Engineer: The target is a HIT family protein from the Terrabacteria group: MCKQGRPDETEHGVRFFAGEVADAYLQRAKIQRGYSVVVWRGRHVAEPTELSPEEASQYWLEVLDAGRRIERAFEPVKLNYDLLGNSLPHLHTHVVPRYADDPKPGWPFPFPEDEPEPIDDDELRRDVQALRAPG

The starting nanobody, numbered sequentially along its chain, is: QVQLQESGGGLVQAGGSLRLSCAASGTTLSDNDNGWYRQAPGKEREFVATIDSDGGTYYADSVKGRFTISRDNAKNTVYLQMNSLKPEDTAVYYCAVYDLAGGPFIYWGQGTQVTVSS

Structure prediction before any mutation:
């Protein structure tokens, strides 16, 4: 049975994209401006190699759609796409914007060990509106 | 501030049953994915079972048909019913809460020991 009804807003993120196979959430935690997570929706999938060619193609297209929204809204110099899953056995992709004032140039983004405080609510709402806007 | 407390572990003979509980505070389990993992001595932590926010359940092949994950939303508690236990099920069992919308963070309990004797 396909998993339906992931919420638009959670304690930790706001959905700005709901595709056929994935949902994209802007992260509330003040880790990096525009940092988002794209989460596979549907049957349980831990590894991307478990996807059929059609599923894999659609998933990646939706990750790219989320990425283009992030590029338009935040104008980063680069996006990183981290598909890891070492501890969490559900397919997801971190989309991490990188800017000219990068905290560790040339290296993977240095995620903090502890969850930081959330971004300001007014900023969050403006960012979500920008991410939801038609391209 | 998220706190997870496991209980229900112990010593049991092969073929027996145990029920693990994980009571949560600082988060609402039904808004998130919840899971059980286990780690045997000298081995990596491995996935056992998960229950998602919609109540969908998923299991590792090694436990399918023997283990059942469930959630009591009123008590904010997730359970693992373990039946037909085998010596290879011996491990420390950890409760986990997955908040994919909250970035890369997974919240873990302290673990409860399950020992299955032959």

Analyst: Every structure and binding effect here is computed, not measured.

Engineer: The binder's Tyr58, in CDR2, rests against the target's His44. Tighter or looser binding after mutating tyrosine 58 to tryptophan?

Analyst: Tighter, by prediction. Trp58 keeps that contact, and its broader ring probably covers the histidine better, though the binder's Ala101 leaves the target's Thr10. This becomes the parent sequence.

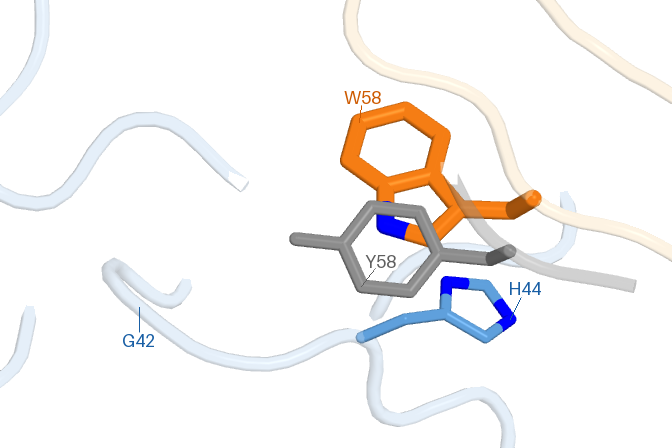
Tyrosine 58 to tryptophan near Gly42 and His44, with the old side chain gray, the new one orange and target residues blue. Throughout, dashed lines are the polar contacts of just the one model drawn; the description keeps to bonds found in a majority of the models.

Engineer: In CDR3, Phe105 lies against the target's Ile31 and its loop from Pro112 to Pro116. Would you expect phenylalanine 105 to isoleucine to help engagement?

Analyst: No, it should hinder engagement greatly. No reliable binding arrangement emerges. A short, branched side chain probably cannot span that surface.

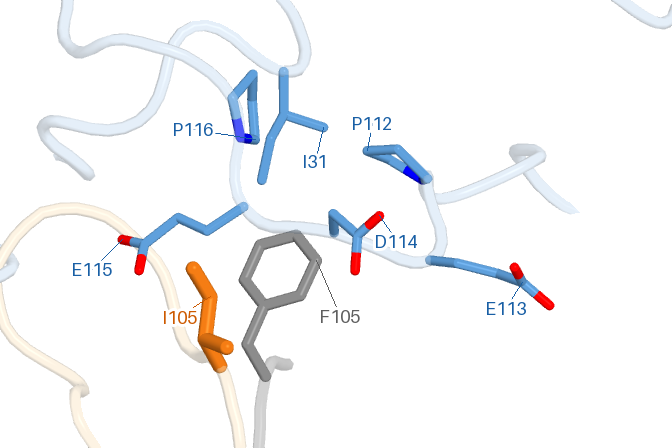
Phenylalanine 105 to isoleucine, laid onto the parent's pose, near Ile31 and Pro112 to Pro116.

Engineer: CDR3's Ala101 touches the target's Tyr25, and its backbone hydrogen-bonds to Gln27. Does alanine 101 to serine reduce binding?

Analyst: No, predicted binding holds. Ser101 keeps both contacts and adds a hydrogen bond to the target's Thr10, which may only repay the cost of taking its hydroxyl out of water. The parent keeps alanine.

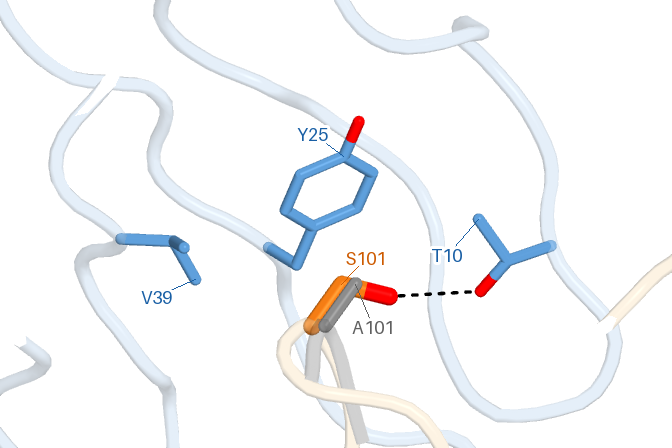
Alanine 101 to serine near Thr10, Tyr25 and Val39.

Engineer: Tighter or looser after phenylalanine 105 to leucine, beside the target's Ile31 and Pro112 loop?

Analyst: Much looser, as modelled, with no dependable pose. Leucine is hydrophobic too, so the site seems to need a ring's size and flatness.

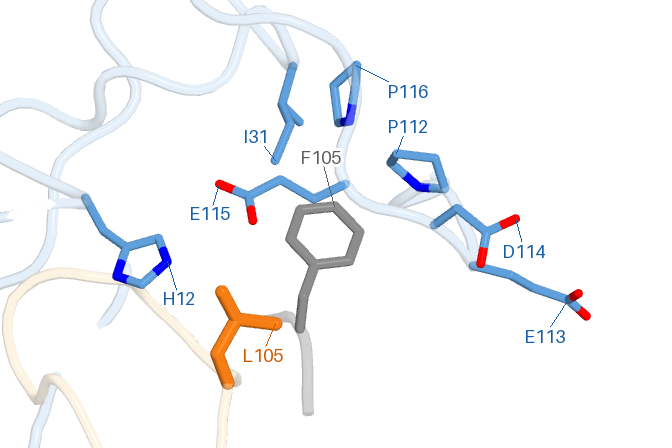
Phenylalanine 105 to leucine near Ile31 and Pro112 to Pro116.

Engineer: The backbone of CDR3's Gly103 hydrogen-bonds to the target's Gln27. Should glycine 103 to arginine help engagement?

Analyst: No, it should hinder it severely. The complex becomes uncertain, perhaps because this close backbone approach leaves no room for a side chain.

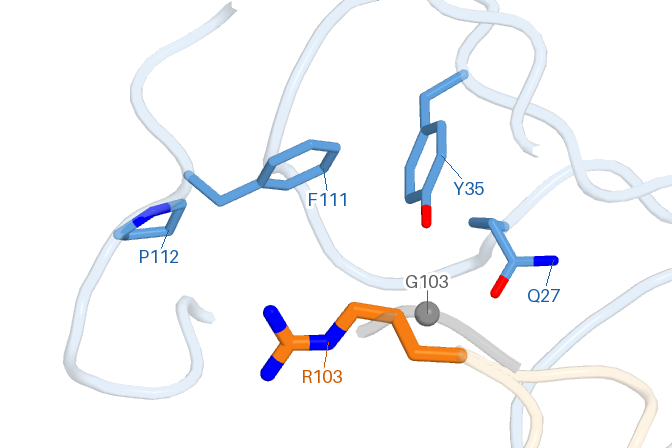
Glycine 103 to arginine near Gln27, Tyr35 and Phe111.

Engineer: Does tryptophan 58 to serine, against the target's His44, reduce binding?

Analyst: Yes, it reduces predicted binding, and the binder's placement is unclear. Serine presumably offers the histidine too little surface.

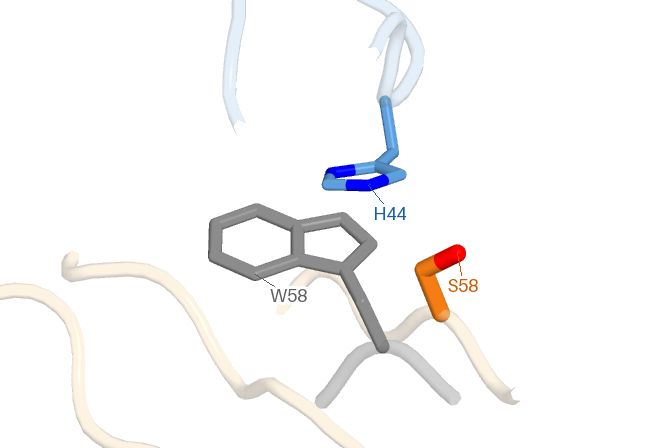
Tryptophan 58 to serine near His44.

Engineer: CDR3's Tyr107 hydrogen-bonds to the target's Glu115. Tighter or looser after tyrosine 107 to valine?

Analyst: Tighter, in the prediction. Val107 has no consistent target contact, and the binder's Pro104 leaves the target's Tyr35. The contacts don't explain the gain, but that hydrogen bond appears dispensable. Val107 joins the parent sequence.

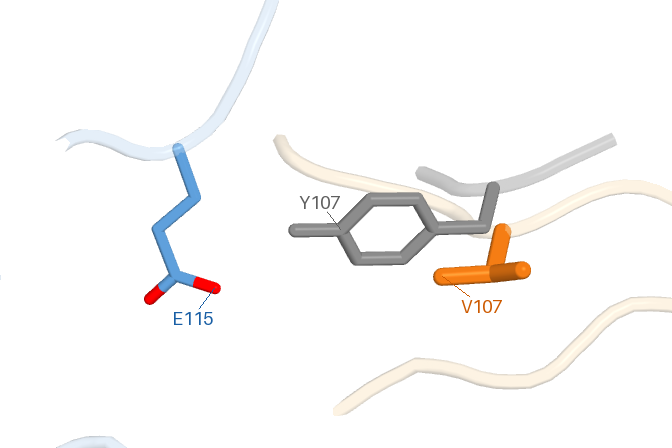
Tyrosine 107 to valine near Glu115.

Engineer: Trp58 now touches the target's His44 and His90. Would you expect tryptophan 58 to glutamine to help?

Analyst: No, it should hinder engagement considerably. Gln58 still touches His44 and hydrogen-bonds to its backbone, but loses His90, and contacts with the target's Ser87 and Glu113 slip elsewhere. A polar bond seems a poor substitute for the ring.

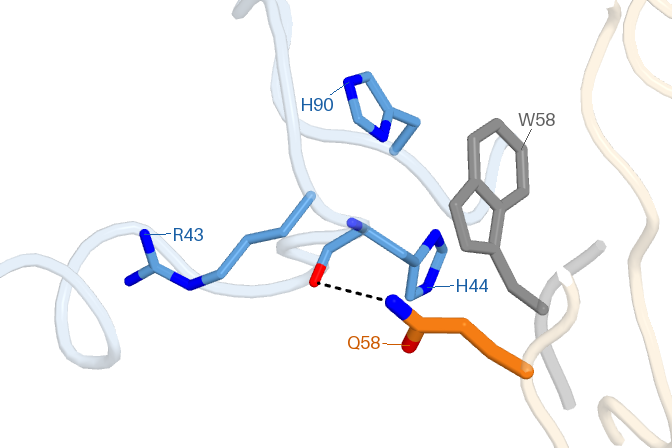
Tryptophan 58 to glutamine near Arg43, His44 and His90.

Engineer: CDR1's Asn32 grazes the target's Glu11 and His12, Ala101 meets its Tyr25 and Gln27, and CDR3's Ile106 touches its Leu88. Do asparagine 32 to serine, alanine 101 to phenylalanine and isoleucine 106 to leucine together reduce binding?

Analyst: Yes, predicted binding drops sharply, leaving no trustworthy pose. Phe101 might crowd a spot that accepts alanine and serine, but the three effects can't be separated.

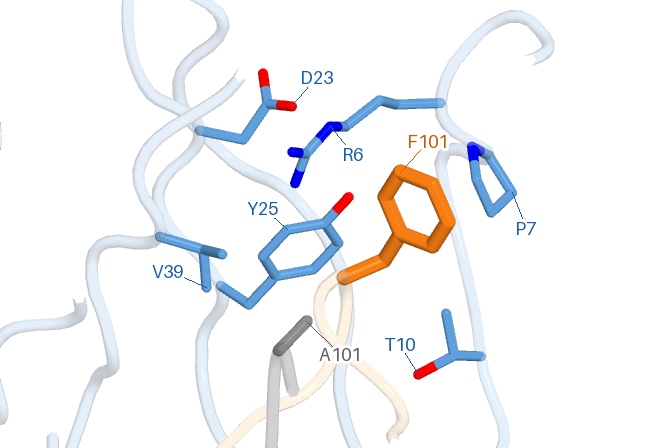
Alanine 101 to phenylalanine near Arg6, Thr10, Tyr25 and Val39.

Engineer: Tighter or looser after asparagine 32 to phenylalanine alone, at the edge of the target's Glu11 and His12?

Analyst: Far looser, as computed. Phe32 only brushes the same residues. The binder's Leu100 gains the target's Val39, but Phe105 loses Pro112, Glu113 and Pro116, suggesting that the added bulk displaces CDR3.

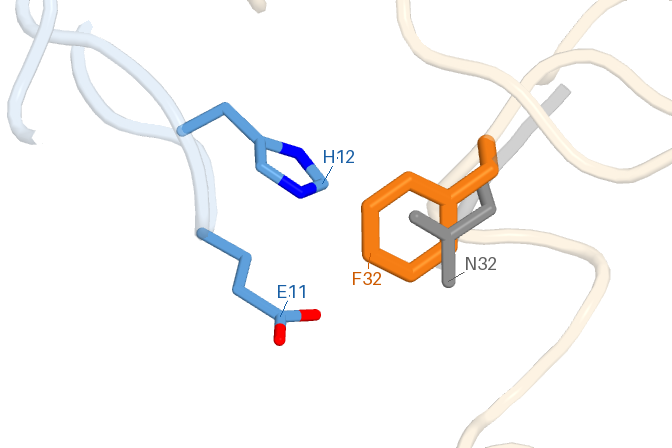
Asparagine 32 to phenylalanine near Glu11 and His12.

Engineer: CDR3's Pro104 sits against the target's His94 and Phe111. Should proline 104 to lysine help engagement?

Analyst: No, it should hinder it. Lys104 merely skims the target's Leu88, and neighboring Phe105 loses Pro112 and Glu113. Proline probably both fits between the target's rings and holds CDR3 in shape.

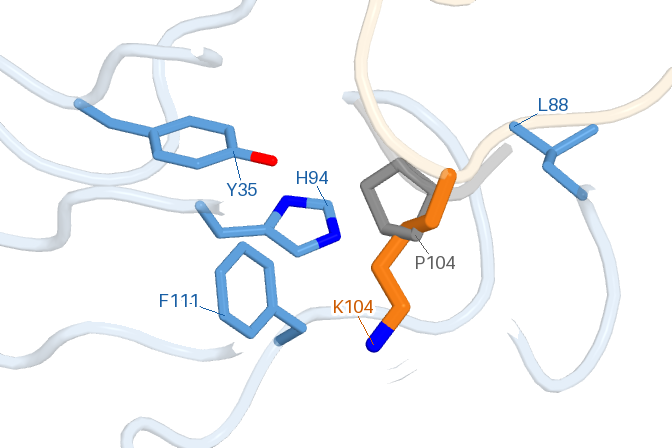
Proline 104 to lysine near Tyr35, Leu88, His94 and Phe111.

Engineer: Does glycine 103 to serine, where the backbone bonds to the target's Gln27, reduce binding?

Analyst: Yes, heavily, by prediction. Ser103 touches the target's His12, but the Gln27 bond goes, as do contacts with His90, Phe111 and Glu113 elsewhere. Even a small side chain seems to disturb this turn.

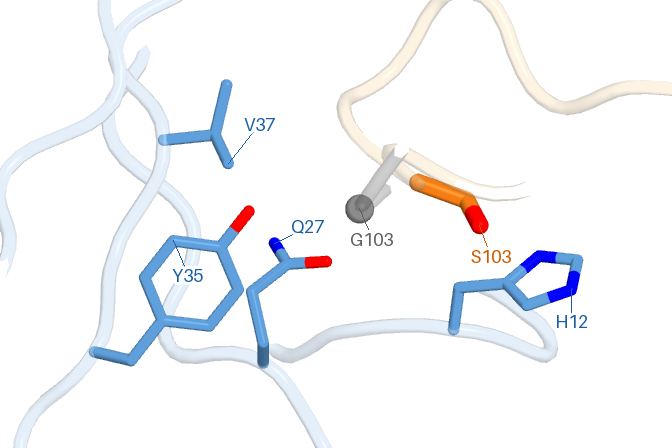
Glycine 103 to serine near His12, Gln27, Tyr35 and Val37.

Engineer: Phe105's patch on the target includes Glu113, Asp114 and Glu115. Tighter or looser after phenylalanine 105 to lysine?

Analyst: Much looser, as modelled, and the binder finds no clear position. Complementary charge apparently cannot replace a ring lying along that loop.

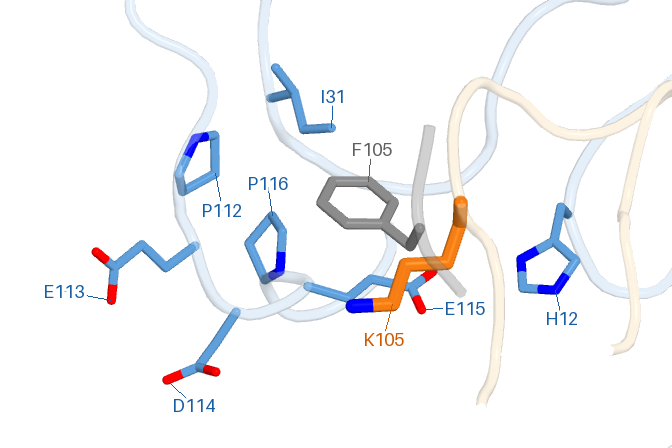
Phenylalanine 105 to lysine near Ile31 and Pro112 to Pro116.

Engineer: CDR2's Ser53 has no lasting contact with the target. Would you expect serine 53 to leucine to help?

Analyst: Yes, it should help. Leu53 reaches the target's Pro7, and this new hydrophobic contact probably outweighs the binder's Tyr37 no longer nestling against the target's Ser87. The parent sequence takes Leu53.

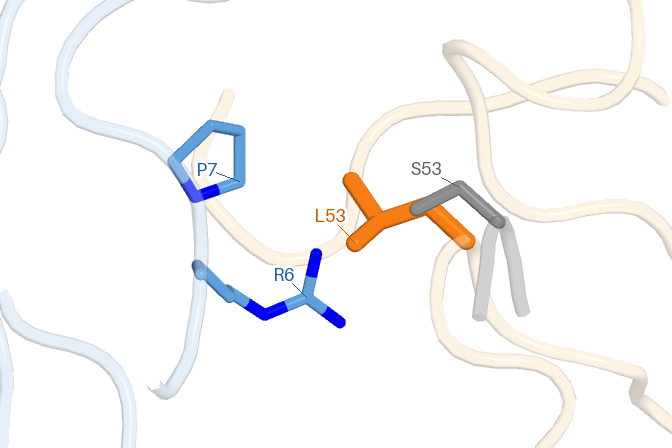
Serine 53 to leucine near Arg6 and Pro7.

Engineer: In this parent, Asn32 hydrogen-bonds to the target's Glu11. Does asparagine 32 to phenylalanine reduce binding here?

Analyst: Yes, predicted binding again falls steeply. Phe32 leans on Glu11 without bonding, while Trp58 loses a hydrogen bond to the target's His44 and its contact with His90. A bulky nonpolar ring likely suits this polar spot poorly.

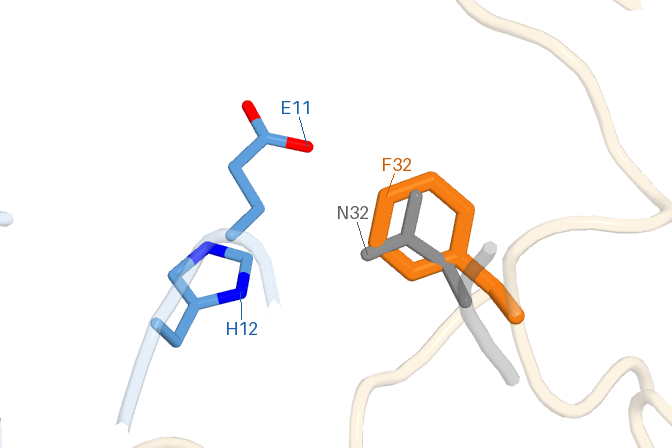
Asparagine 32 to phenylalanine in the Leu53 design, near Glu11 and His12.

Engineer: CDR3's Gly102 lightly contacts the target's His12, Gln27, Tyr35, Val37 and His94. Tighter or looser after glycine 102 to aspartate?

Analyst: Far looser, in the prediction, with no credible pose. Aspartate probably forces both bulk and charge into an enclosed space.

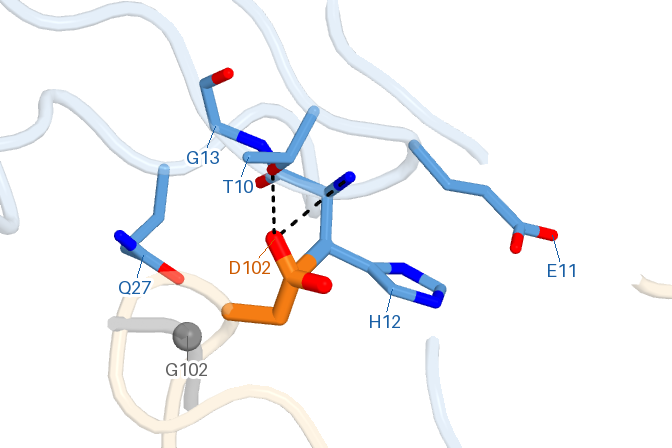
Glycine 102 to aspartate near Thr10 to Gly13 and Gln27.

Engineer: CDR3's Asp99 hydrogen-bonds to the target's Thr10 and rests on His12. Should aspartate 99 to glutamine help engagement?

Analyst: No, it should hinder it greatly, and the docking becomes unreliable. Glutamine is longer and neutral, and either difference could upset the fit.

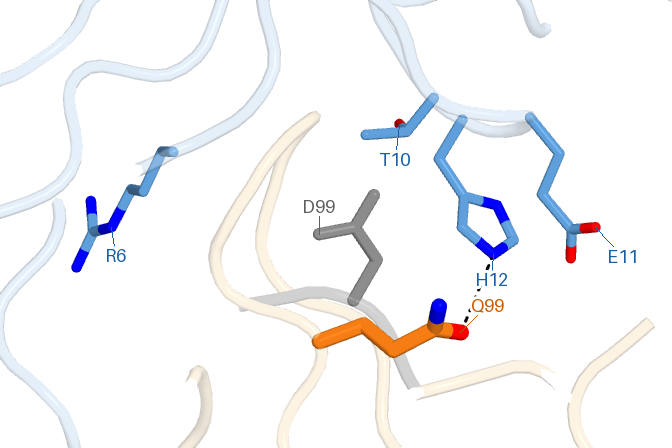
Aspartate 99 to glutamine near Arg6, Thr10 and His12.

Engineer: CDR1's Thr27 hydrogen-bonds to the target's Glu11, CDR2's Asp52 has no regular partner, and Phe105 covers the target's Ile31 and Pro112 loop. Do threonine 27 to lysine, aspartate 52 to glutamate and phenylalanine 105 to tryptophan together reduce binding?

Analyst: No, they increase predicted binding. Lys27 forms a salt bridge with the target's Glu11, and Glu52 with its Arg6. Trp105 extends to the target's Ala29 and Phe111 and hydrogen-bonds to the backbone of Pro112 and Glu113, though Trp58 loses its bond to His44. Paired charges and a larger ring could each help, but none is tested alone. All three carry forward.

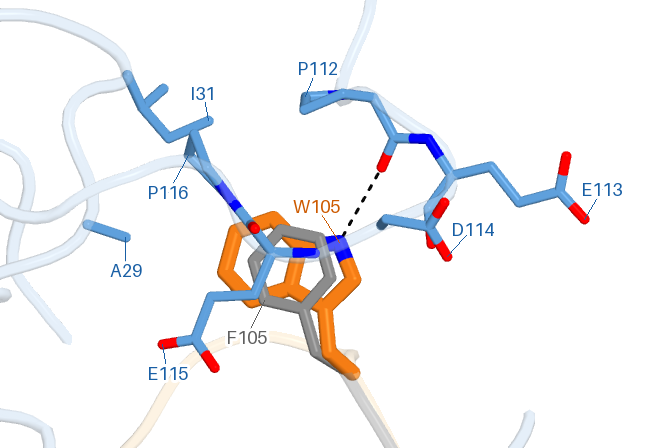
Phenylalanine 105 to tryptophan near Ala29, Ile31 and Pro112 to Pro116.

Engineer: Which design is best overall?

Analyst: That one, with Lys27, Glu52, Leu53, Trp58, Trp105 and Val107. Its modelled interface is confident, and it is predicted to bind far better than the start: QVQLQESGGGLVQAGGSLRLSCAASGKTLSDNDNGWYRQAPGKEREFVATIELDGGTWYADSVKGRFTISRDNAKNTVYLQMNSLKPEDTAVYYCAVYDLAGGPWIVWGQGTQVTVSS

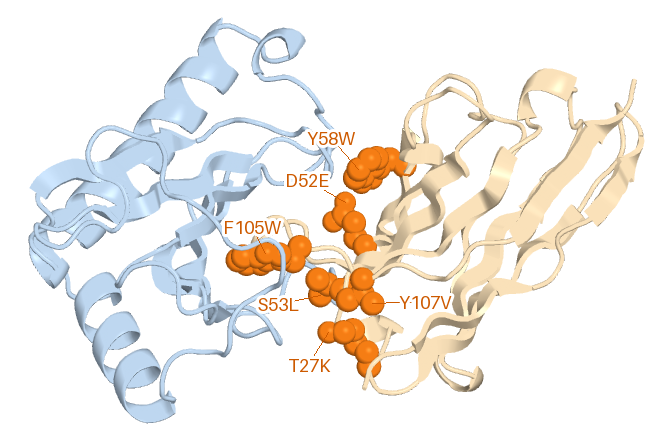
The final complex, target pale blue and binder pale orange, with side chains that differ from the start as orange spheres.

Engineer: What does this target want from a binder?

Analyst: The predictions favor large aromatics at binder position 58, against the target's His44 and His90, and at 105, along its Ile31 and Pro112 loop. In CDR3, they favor Asp99 by the target's Thr10, a small residue at 101, glycines at 102 and 103 near its Gln27, and Pro104 against its Phe111.

Toward the target's N-terminus, they favor binder Leu53 on Pro7, polar Asn32 by Glu11 and, less certainly, Lys27 and Glu52 opposite Glu11 and Arg6. The binder's Tyr37, Phe47, Tyr98 and Ile106 also hold the target's Ser87 to Pro89 in the model, though none is varied alone, while position 107 needs no contact.

They argue against nonaromatic residues at binder positions 58 and 105, side chains at 102 or 103, bulk at 32, and trading a close fit for an extra hydrogen bond or charge.